Q: What surface of the target does the binder cover? The target is the molybdopterin synthase sulfur carrier subunit from an unclassified Candidatus Bathyarchaeota, and the binder is a nanobody.

Target: MGKVKVKFFSHLRYATGMKETDMEIDDGEMLIKLIERLIQKFGSNFEDRIKDKETGTLAPFLIMVGQEEISSVNGDLNHRLSNGDVVSLLDPVGGG

Starting nanobody: QVQLVETGGGLVQAGGSLRLSCAASGNIFRIDLMGWFRQAPGKQRELVAAITRDGDPDYADSVKGRFTISRDNTKGSVYLQMNSLKPEDTAVYYCAAFEFSRDRGVSSYWGRGTQVTVSS

Predicted structure:
């Protein structure tokens, strides 16, 4: 059991209505599971921004975990999180 | 493929100002997001400011109201105006650029960094 801080950039701030949120995680929880929890928390406005509606898979966005850069597409979403991690989500496209 | 060169760092007294510049060269038209990160000794690298192609900026809370990011898409340049500098702003500042692709994911490009030192 641990906690991470998730920070939202650009239109993800609008999709979630906030700059950041604390999220509870299981110890060693994979990044993909955190993304699923965020979708559950913020609903379709967030999901529509981070998923490609044509394929149902993740749209490209940057995930920073501490010093690690992880692409949502072709990146290591099995990266394991630790208590106290800061996870930043950076979306390049505004309108959407 | 994309090279980034930072300029404008240096030593400045608390309360002073600096302007950082970052010039991108190479295949710059595919760059979607540009920004500034910083890393102080013994600390993790953190986002300072970022700006989309459309000019939509975002800032770390610690610098909001004091720093301004701007971007010139035709030159491939990004700038950081830093006002009201504090000793805690002391760090190496890195320019970064990001290309986002449905097929390849995120490609990132980083400069070598420029030192900013704020003395009291």
């Amino acid at each position: 059991m641990g906690k991470v801080k998730v920070k939202f950039f650009s239109h993800l701030r609008y999709a979630t209505g906030m700059k950041e949120t604390d999220m509870e995680i299981d110890d060693g929880e994979m990044l993909i599971k955190l993304i699923e929890r965020l979708i559950q928390k913020f609903g379709s406005n967030f999901e529509d921004r981070i998923k490609d509606k044509e394929t149902g898979t993740l749209a490209p966005f940057l995930i920073m975990v501490g010093q690690e850069e992880i692409s949502s597409v072709n990146g290591d979403l099995n990266h394991r999180l630790s208590n106290g991690d800061v996870v930043s989500l950076l979306d390049p496209v505004g309108g959407g | 493929q994309v090279q980034l060169v930072e300029t404008g760092g240096g030593l400045v007294q608390a309360g002073g100002s600096l302007r950082l510049s970052c010039a991108a060269s190479g295949n710059i038209f595919r760059i979607d997001l540009m920004g500034w990160f910083r890393q102080a000794p013994g600390k993790q690298r953190e986002l300072v400011a970022a700006i989309t192609r459309d000019g939509d900026p975002d800032y770390a809370d610690s610098v909001k109201g004091r720093f301004t990011i701007s971007r010139d898409n035709t030159k491939g340049s990004v700038y950081l105006q830093m006002n009201s500098l504090k000793p805690e702003d002391t760090a190496v500042y890195y320019c970064a650029a990001f290309e986002f692709s449905r097929d390849r994911g995120v490609s990132s490009y980083w400069g070598r960094g420029t030192q900013v030192t704020v003395s009291s």

A: It covers a hydrophobic patch formed by the target's F9, L62 and L90 on strands and P60, F61 and P92 in loops. Around it lie polar target residues, including R13, D52, E54, E69 and S71. Every structure here is computed, and every verdict on binding comes from a predicted interface, not a measurement. Numbering is sequential along each chain.

Q: Each candidate is built on the current lead, the best design so far, and takes over only if it does better. What does the binder's F100->I do?

A: F100, in CDR3, rests against the target's P60, F61, L62 and P92. With isoleucine, predicted binding is much weaker. It reaches the same residues, so the contacts explain little, though a branched chain may fit them less well than a flat ring.

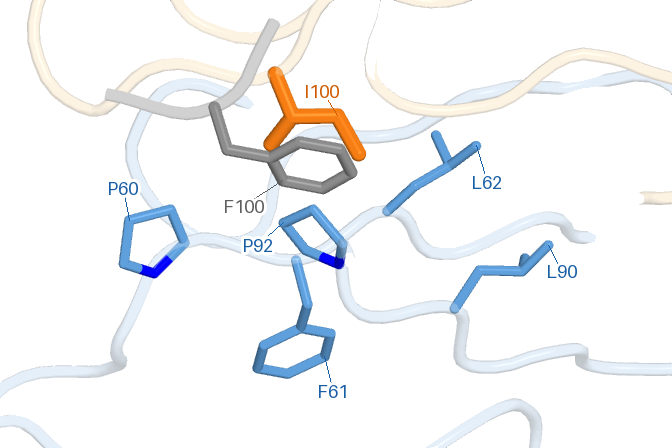
F100->I near P60, F61, L62 and P92, with the old side chain gray, the new one orange and target residues blue. These views use one predicted model apiece and draw its polar contacts as dashes; a bond that most other predictions lack is treated as absent in the text.

Q: And V106->I, also in CDR3?

A: V106 touches the target's F61, L62 and S71, and hydrogen-bonds to S71 through the backbone. The modelled interaction gets far weaker. Isoleucine loses F61 and that bond, suggesting little room for an extra carbon.

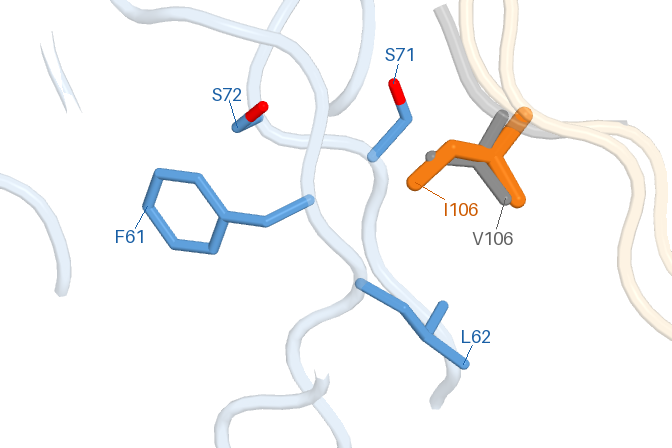
V106->I beside the target's F61, L62 and S71.

Q: What about S101->I?

A: This CDR3 serine only grazes the target's P60 and V73. The replacement is predicted to destabilize the complex greatly. Isoleucine still just brushes P60, and the local contacts do not explain so large a loss.

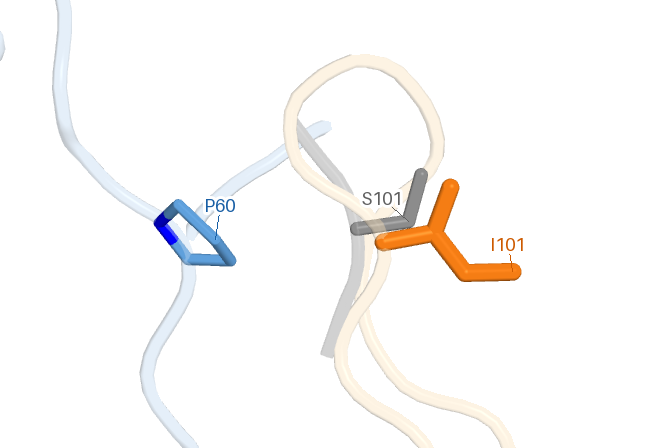
S101->I next to the target's P60.

Q: How do F100->L, S101->T and R102->W fare together?

A: Besides the F100 and S101 contacts, this involves R102's salt bridges to the target's D52 and E54. The candidate is much less likely to bind, by the model. The pose shifts, L100 touches P60 and V93, and neither T101 nor W102 holds a steady contact. Lost packing and lost charge pairing could both contribute.

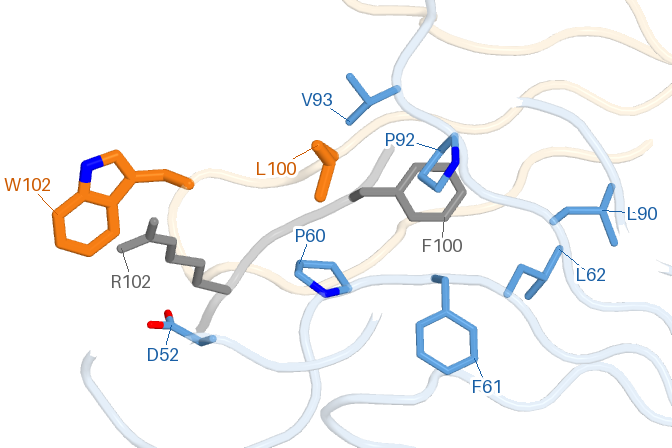
F100->L and R102->W with the target's D52, P60, F61, L62 and P92.

Q: What happens with F100->M?

A: Exchanging the ring that lies on P60, F61, L62 and P92 for a flexible chain is predicted to be very harmful. Methionine keeps only P92, so being hydrophobic is apparently not enough.

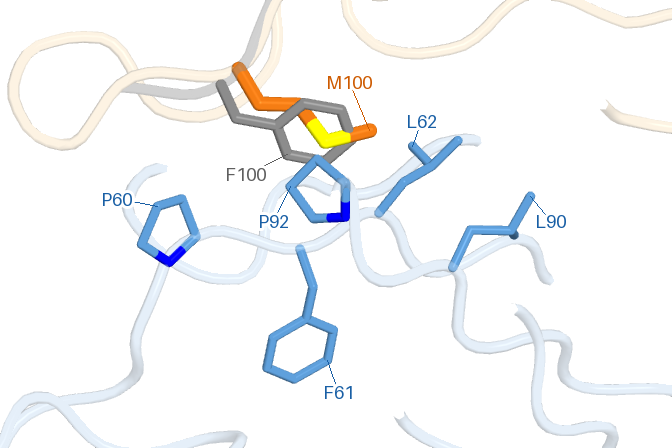
F100->M among the target's P60, F61, L62 and P92.

Q: What about P57->A, S101->D and D103->F together?

A: P57, in CDR2, skims the target's F9, S101 skims P60 and V73, and D103, in CDR3, makes a backbone hydrogen bond to N74. Predicted binding is stronger, and this becomes the current lead. A57 has no steady contact, D101 brushes P60, and F103 keeps the backbone bond. These contacts do not explain the gain, and no single replacement can take the credit.

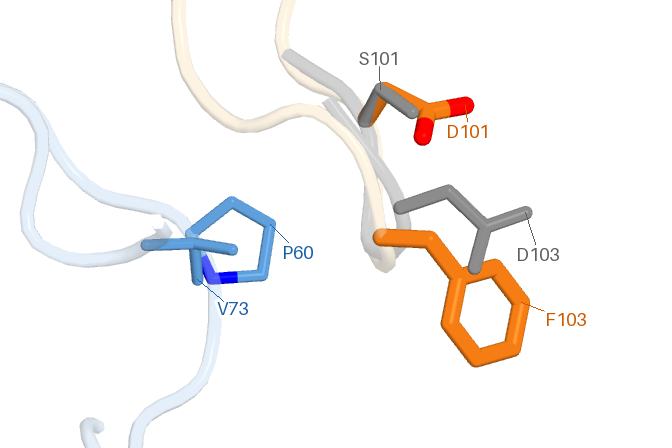
D103->F and S101->D near the target's P60 and V73.

Q: On that lead, what does F100->P do?

A: F100 still spans P60, F61, L62 and P92. With proline, the modelled interaction gets much weaker. It touches P92 and V93 instead, and the binder's V106 loses its packing against S71. Proline probably covers too little of the patch and may also bend the loop.

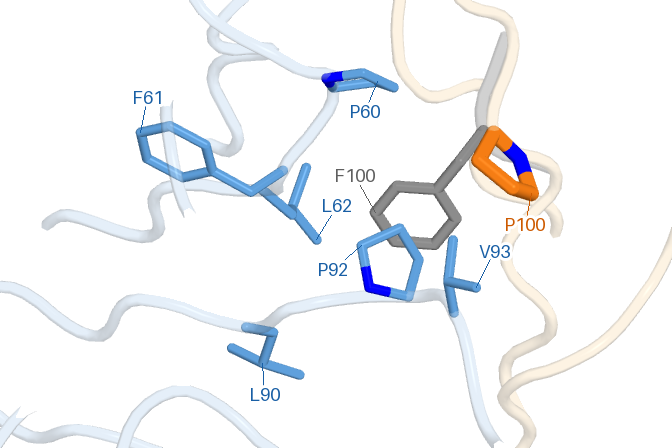
F100->P with the target's P60, F61, L62, P92 and V93.

Q: Does V106->I behave differently in this background?

A: Valine has the same partners, F61, L62 and S71, and the replacement is again predicted to be very harmful. This time the backbone bond survives and the L62 contact goes, so a poor fit seems likelier than the loss of any particular bond.

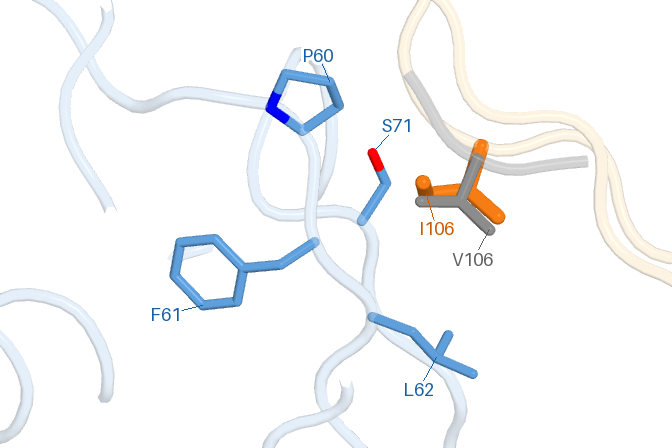
V106->I against the target's F61, L62 and S71.

Q: How about L33->G, D58->N and Y59->E?

A: L33, in CDR1, lies against the target's F9 and L90. In CDR2, D58 touches F9, hydrogen-bonds to the S10 backbone and forms a salt bridge with R13, which Y59 grazes. The set is predicted to destabilize the complex. G33 has no steady contact, N58 keeps only the S10 bond, and E59 gains a backbone bond to R13. That gain presumably cannot repay the lost packing and salt bridge.

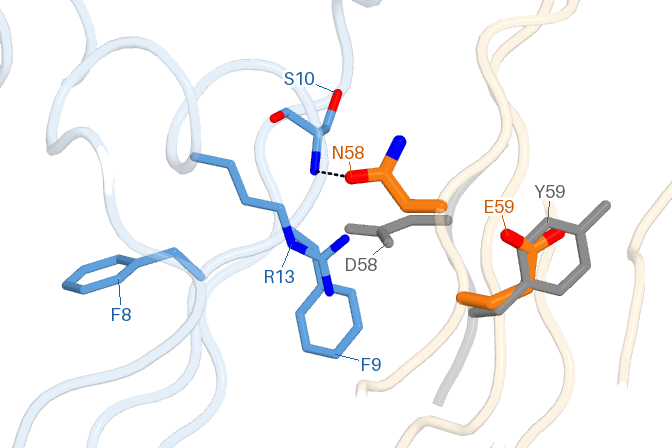
D58->N and Y59->E near the target's F9, S10 and R13.

Q: What comes of F103->Y, V106->Y and S108->Y?

A: In CDR3, F103 and V106 make backbone bonds to the target's N74 and S71, V106 also meets F61 and L62, and S108 hydrogen-bonds to E69. The candidate is far less likely to bind, by the model. It has no reliable placement on the target, so crowding by tyrosines at 106 and 108 is only a guess.

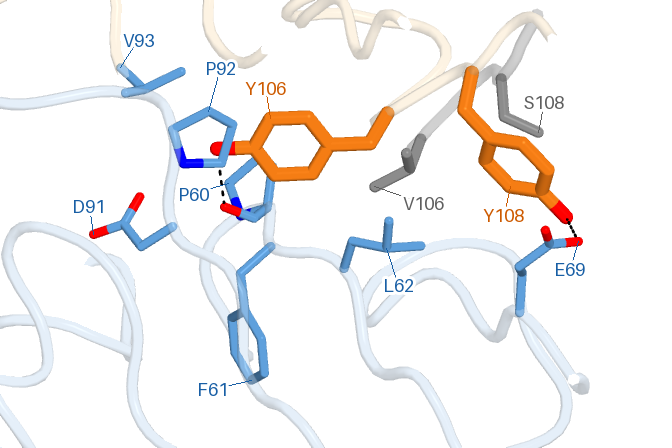
V106->Y and S108->Y with the target's F61, L62 and E69.

Q: And D58->F, R102->E and V106->A?

A: D58 engages the target's F9, S10 and R13, R102 pairs with D52 and E54, and V106 sits against F61, L62 and S71. Predicted binding is much weaker. The binder's position is too uncertain to read contacts from, but removing salt bridges and putting an acid where it would face acids are plausible causes.

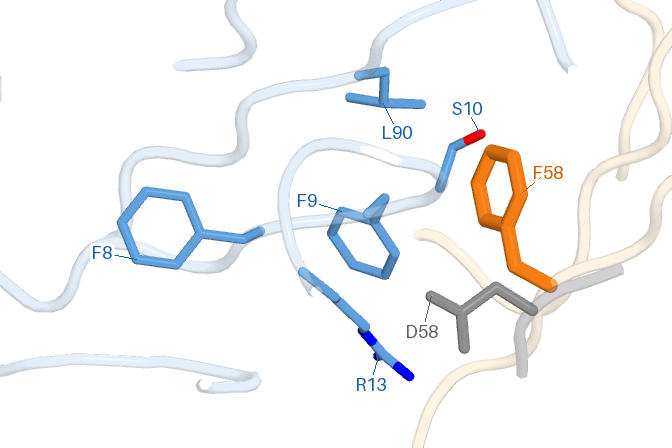
D58->F beside the target's F9, S10 and R13.

Q: What does F100->E give?

A: An acid in place of the ring on P60, F61, L62 and P92 is predicted to destabilize the complex severely. Glutamate retains the prolines but loses F61 and L62, and its charge probably suits this nonpolar patch poorly.

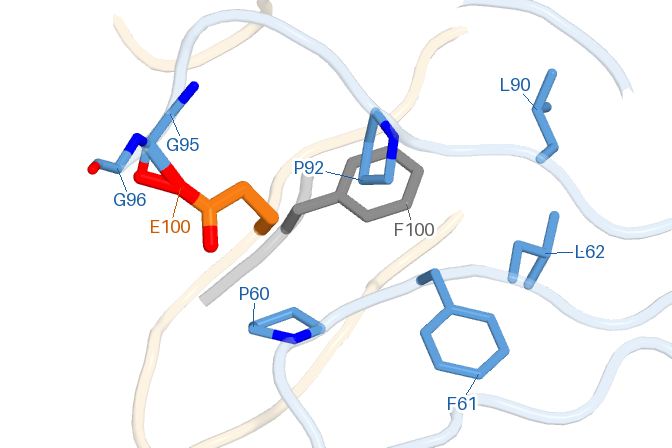
F100->E near the target's P60, F61, L62 and P92.

Q: What about T52->Q, D54->K and F100->H, all on the binder?

A: In CDR2, T52 touches the target's P92 and D54 grazes G94, while F100 occupies its usual patch. The modelled interaction gets weaker. Q52 meets G94, K54 brushes G96, and H100 touches P60, P92 and V93 but neither F61 nor L62. The smaller, more polar ring may be a partial substitute, though its effect is not isolated.

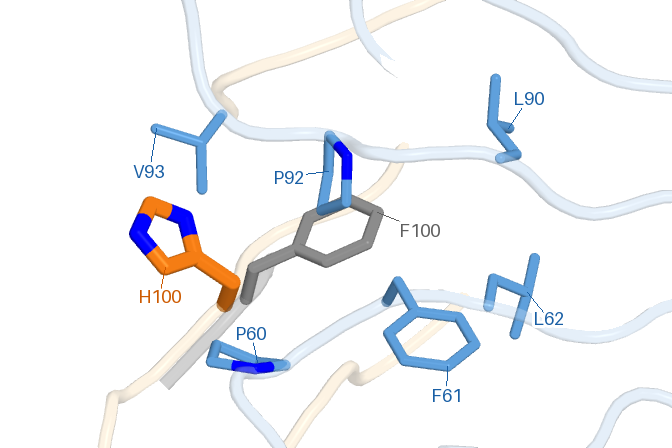
F100->H with the target's P60, F61, L62, P92 and V93.

Q: How do A50->M, D58->F and F100->I do?

A: A50, in CDR2, touches the target's F9, D58 engages F9, S10 and R13, and F100 covers P60, F61, L62 and P92. The combination is predicted to be very harmful. M50 meets L90, F58 leans on F9 and S10 without the polar bonds, and I100 keeps only the prolines. F100->I is costly alone in the starting design, so it probably contributes here.

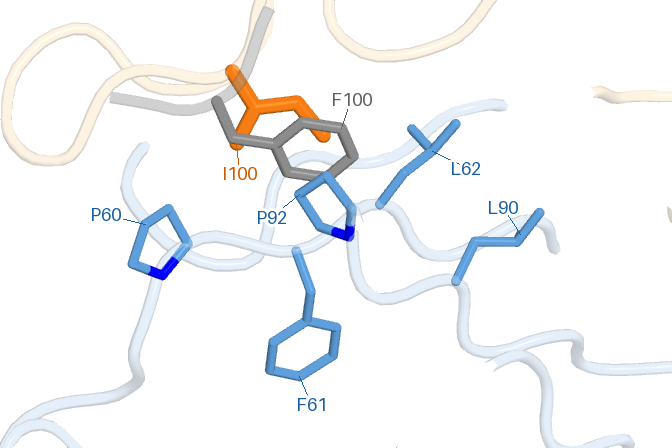
F100->I beside the target's P60, F61, L62 and P92.

Q: What does T52->V do?

A: The binder's T52 rests on the target's P92. The replacement is predicted to stabilize the complex, and this candidate becomes the current lead. Valine keeps P92 and adds V93. It has threonine's shape with a methyl in place of the hydroxyl, which likely suits these nonpolar neighbors.

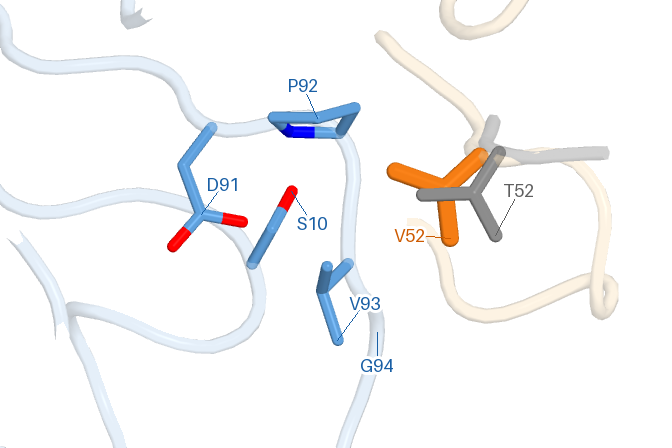
T52->V next to the target's P92 and V93.

Q: And S108->N on that lead?

A: S108 hydrogen-bonds to the target's E69. With asparagine, predicted binding is weaker. N108 only skims L62 and E69, and the binder's W110 also loses its hydrogen bond to E69. The short hydroxyl seems better placed than the longer amide.

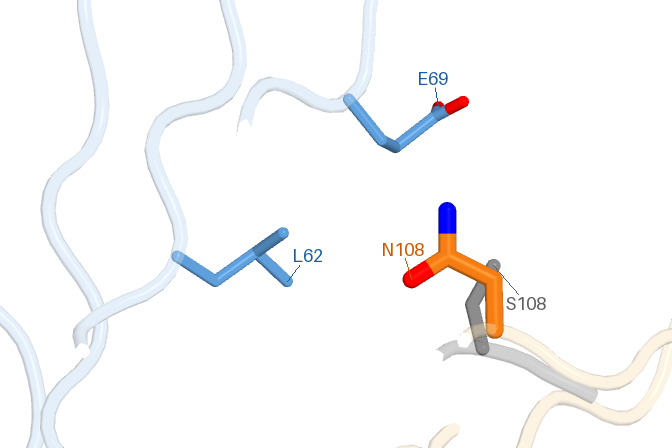
S108->N near the target's L62 and E69.

Q: What happens with F100->W?

A: Phenylalanine still contacts P60, F61, L62 and P92. With the larger ring, the design is much less likely to bind, by the model. Tryptophan keeps only the prolines, and the binder's V52 loses P92. The site appears to select for size and shape as well as aromatic character.

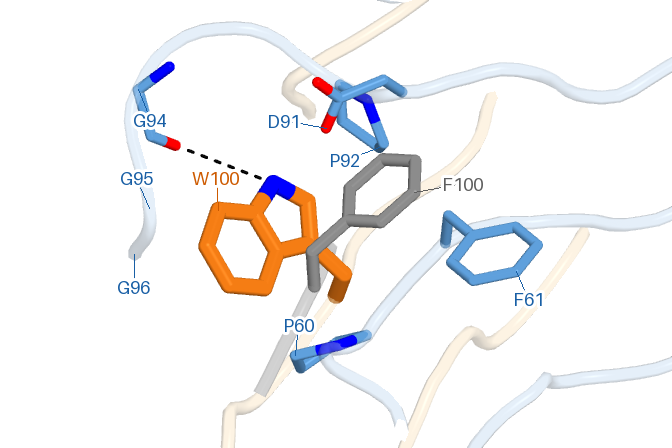
F100->W with the target's P60, F61 and P92.

Q: How does V106->I fare on the current lead?

A: Valine still lies against F61, L62 and S71. The modelled interaction gets weaker, though less sharply than in the earlier backgrounds. Isoleucine keeps the backbone bond but loses L62, again suggesting a tight space.

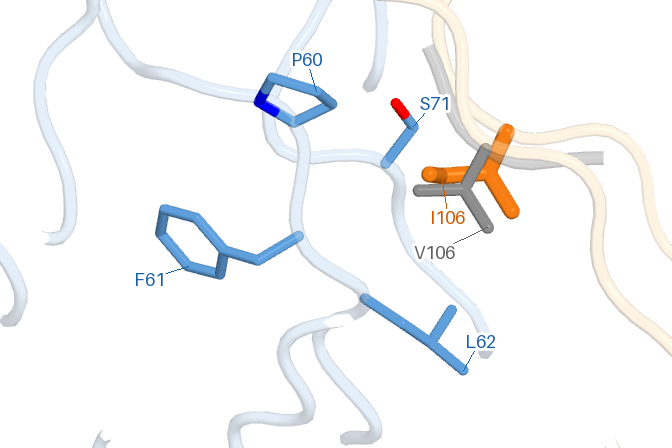
V106->I near the target's F61, L62 and S71.

Q: Which design is best overall, and what does this target want from a binder?

A: The best carries T52->V, P57->A, S101->D and D103->F. Its predicted binding is stronger than the starting design's, and its interface is modelled with confidence.

Final nanobody: QVQLVETGGGLVQAGGSLRLSCAASGNIFRIDLMGWFRQAPGKQRELVAAIVRDGDADYADSVKGRFTISRDNTKGSVYLQMNSLKPEDTAVYYCAAFEFDRFRGVSSYWGRGTQVTVSS

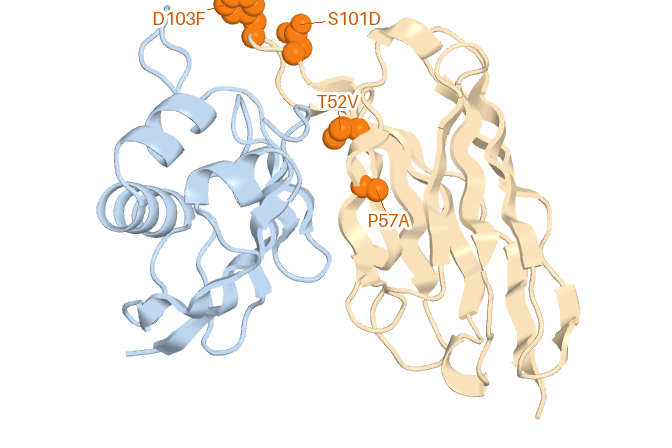
The whole final complex, with the target pale blue, the binder pale orange and side chains that differ from the start as orange spheres.

The predictions favor a closely fitted hydrophobic center: phenylalanine at binder position 100 over the target's P60, F61, L62 and P92, valine at 106 against F61, L62 and S71, and valine at 52 against P92 and V93. They also favor serine at 108, which joins W110 in hydrogen-bonding to the target's E69.

At the rim, they support keeping the binder's D58 opposite R13, R102 opposite D52 and E54, and L33 against L90, although these positions change only in combinations. A57, D101 and F103 are likewise favored only as a set.

The replacements to avoid, by the model, are every tested substitute for F100, isoleucine at 101 or 106, asparagine at 108, and combinations that remove the salt bridges. Added hydrophobic character is predicted to help at 52, where the side chain keeps its shape, but extra bulk in the center is disfavored.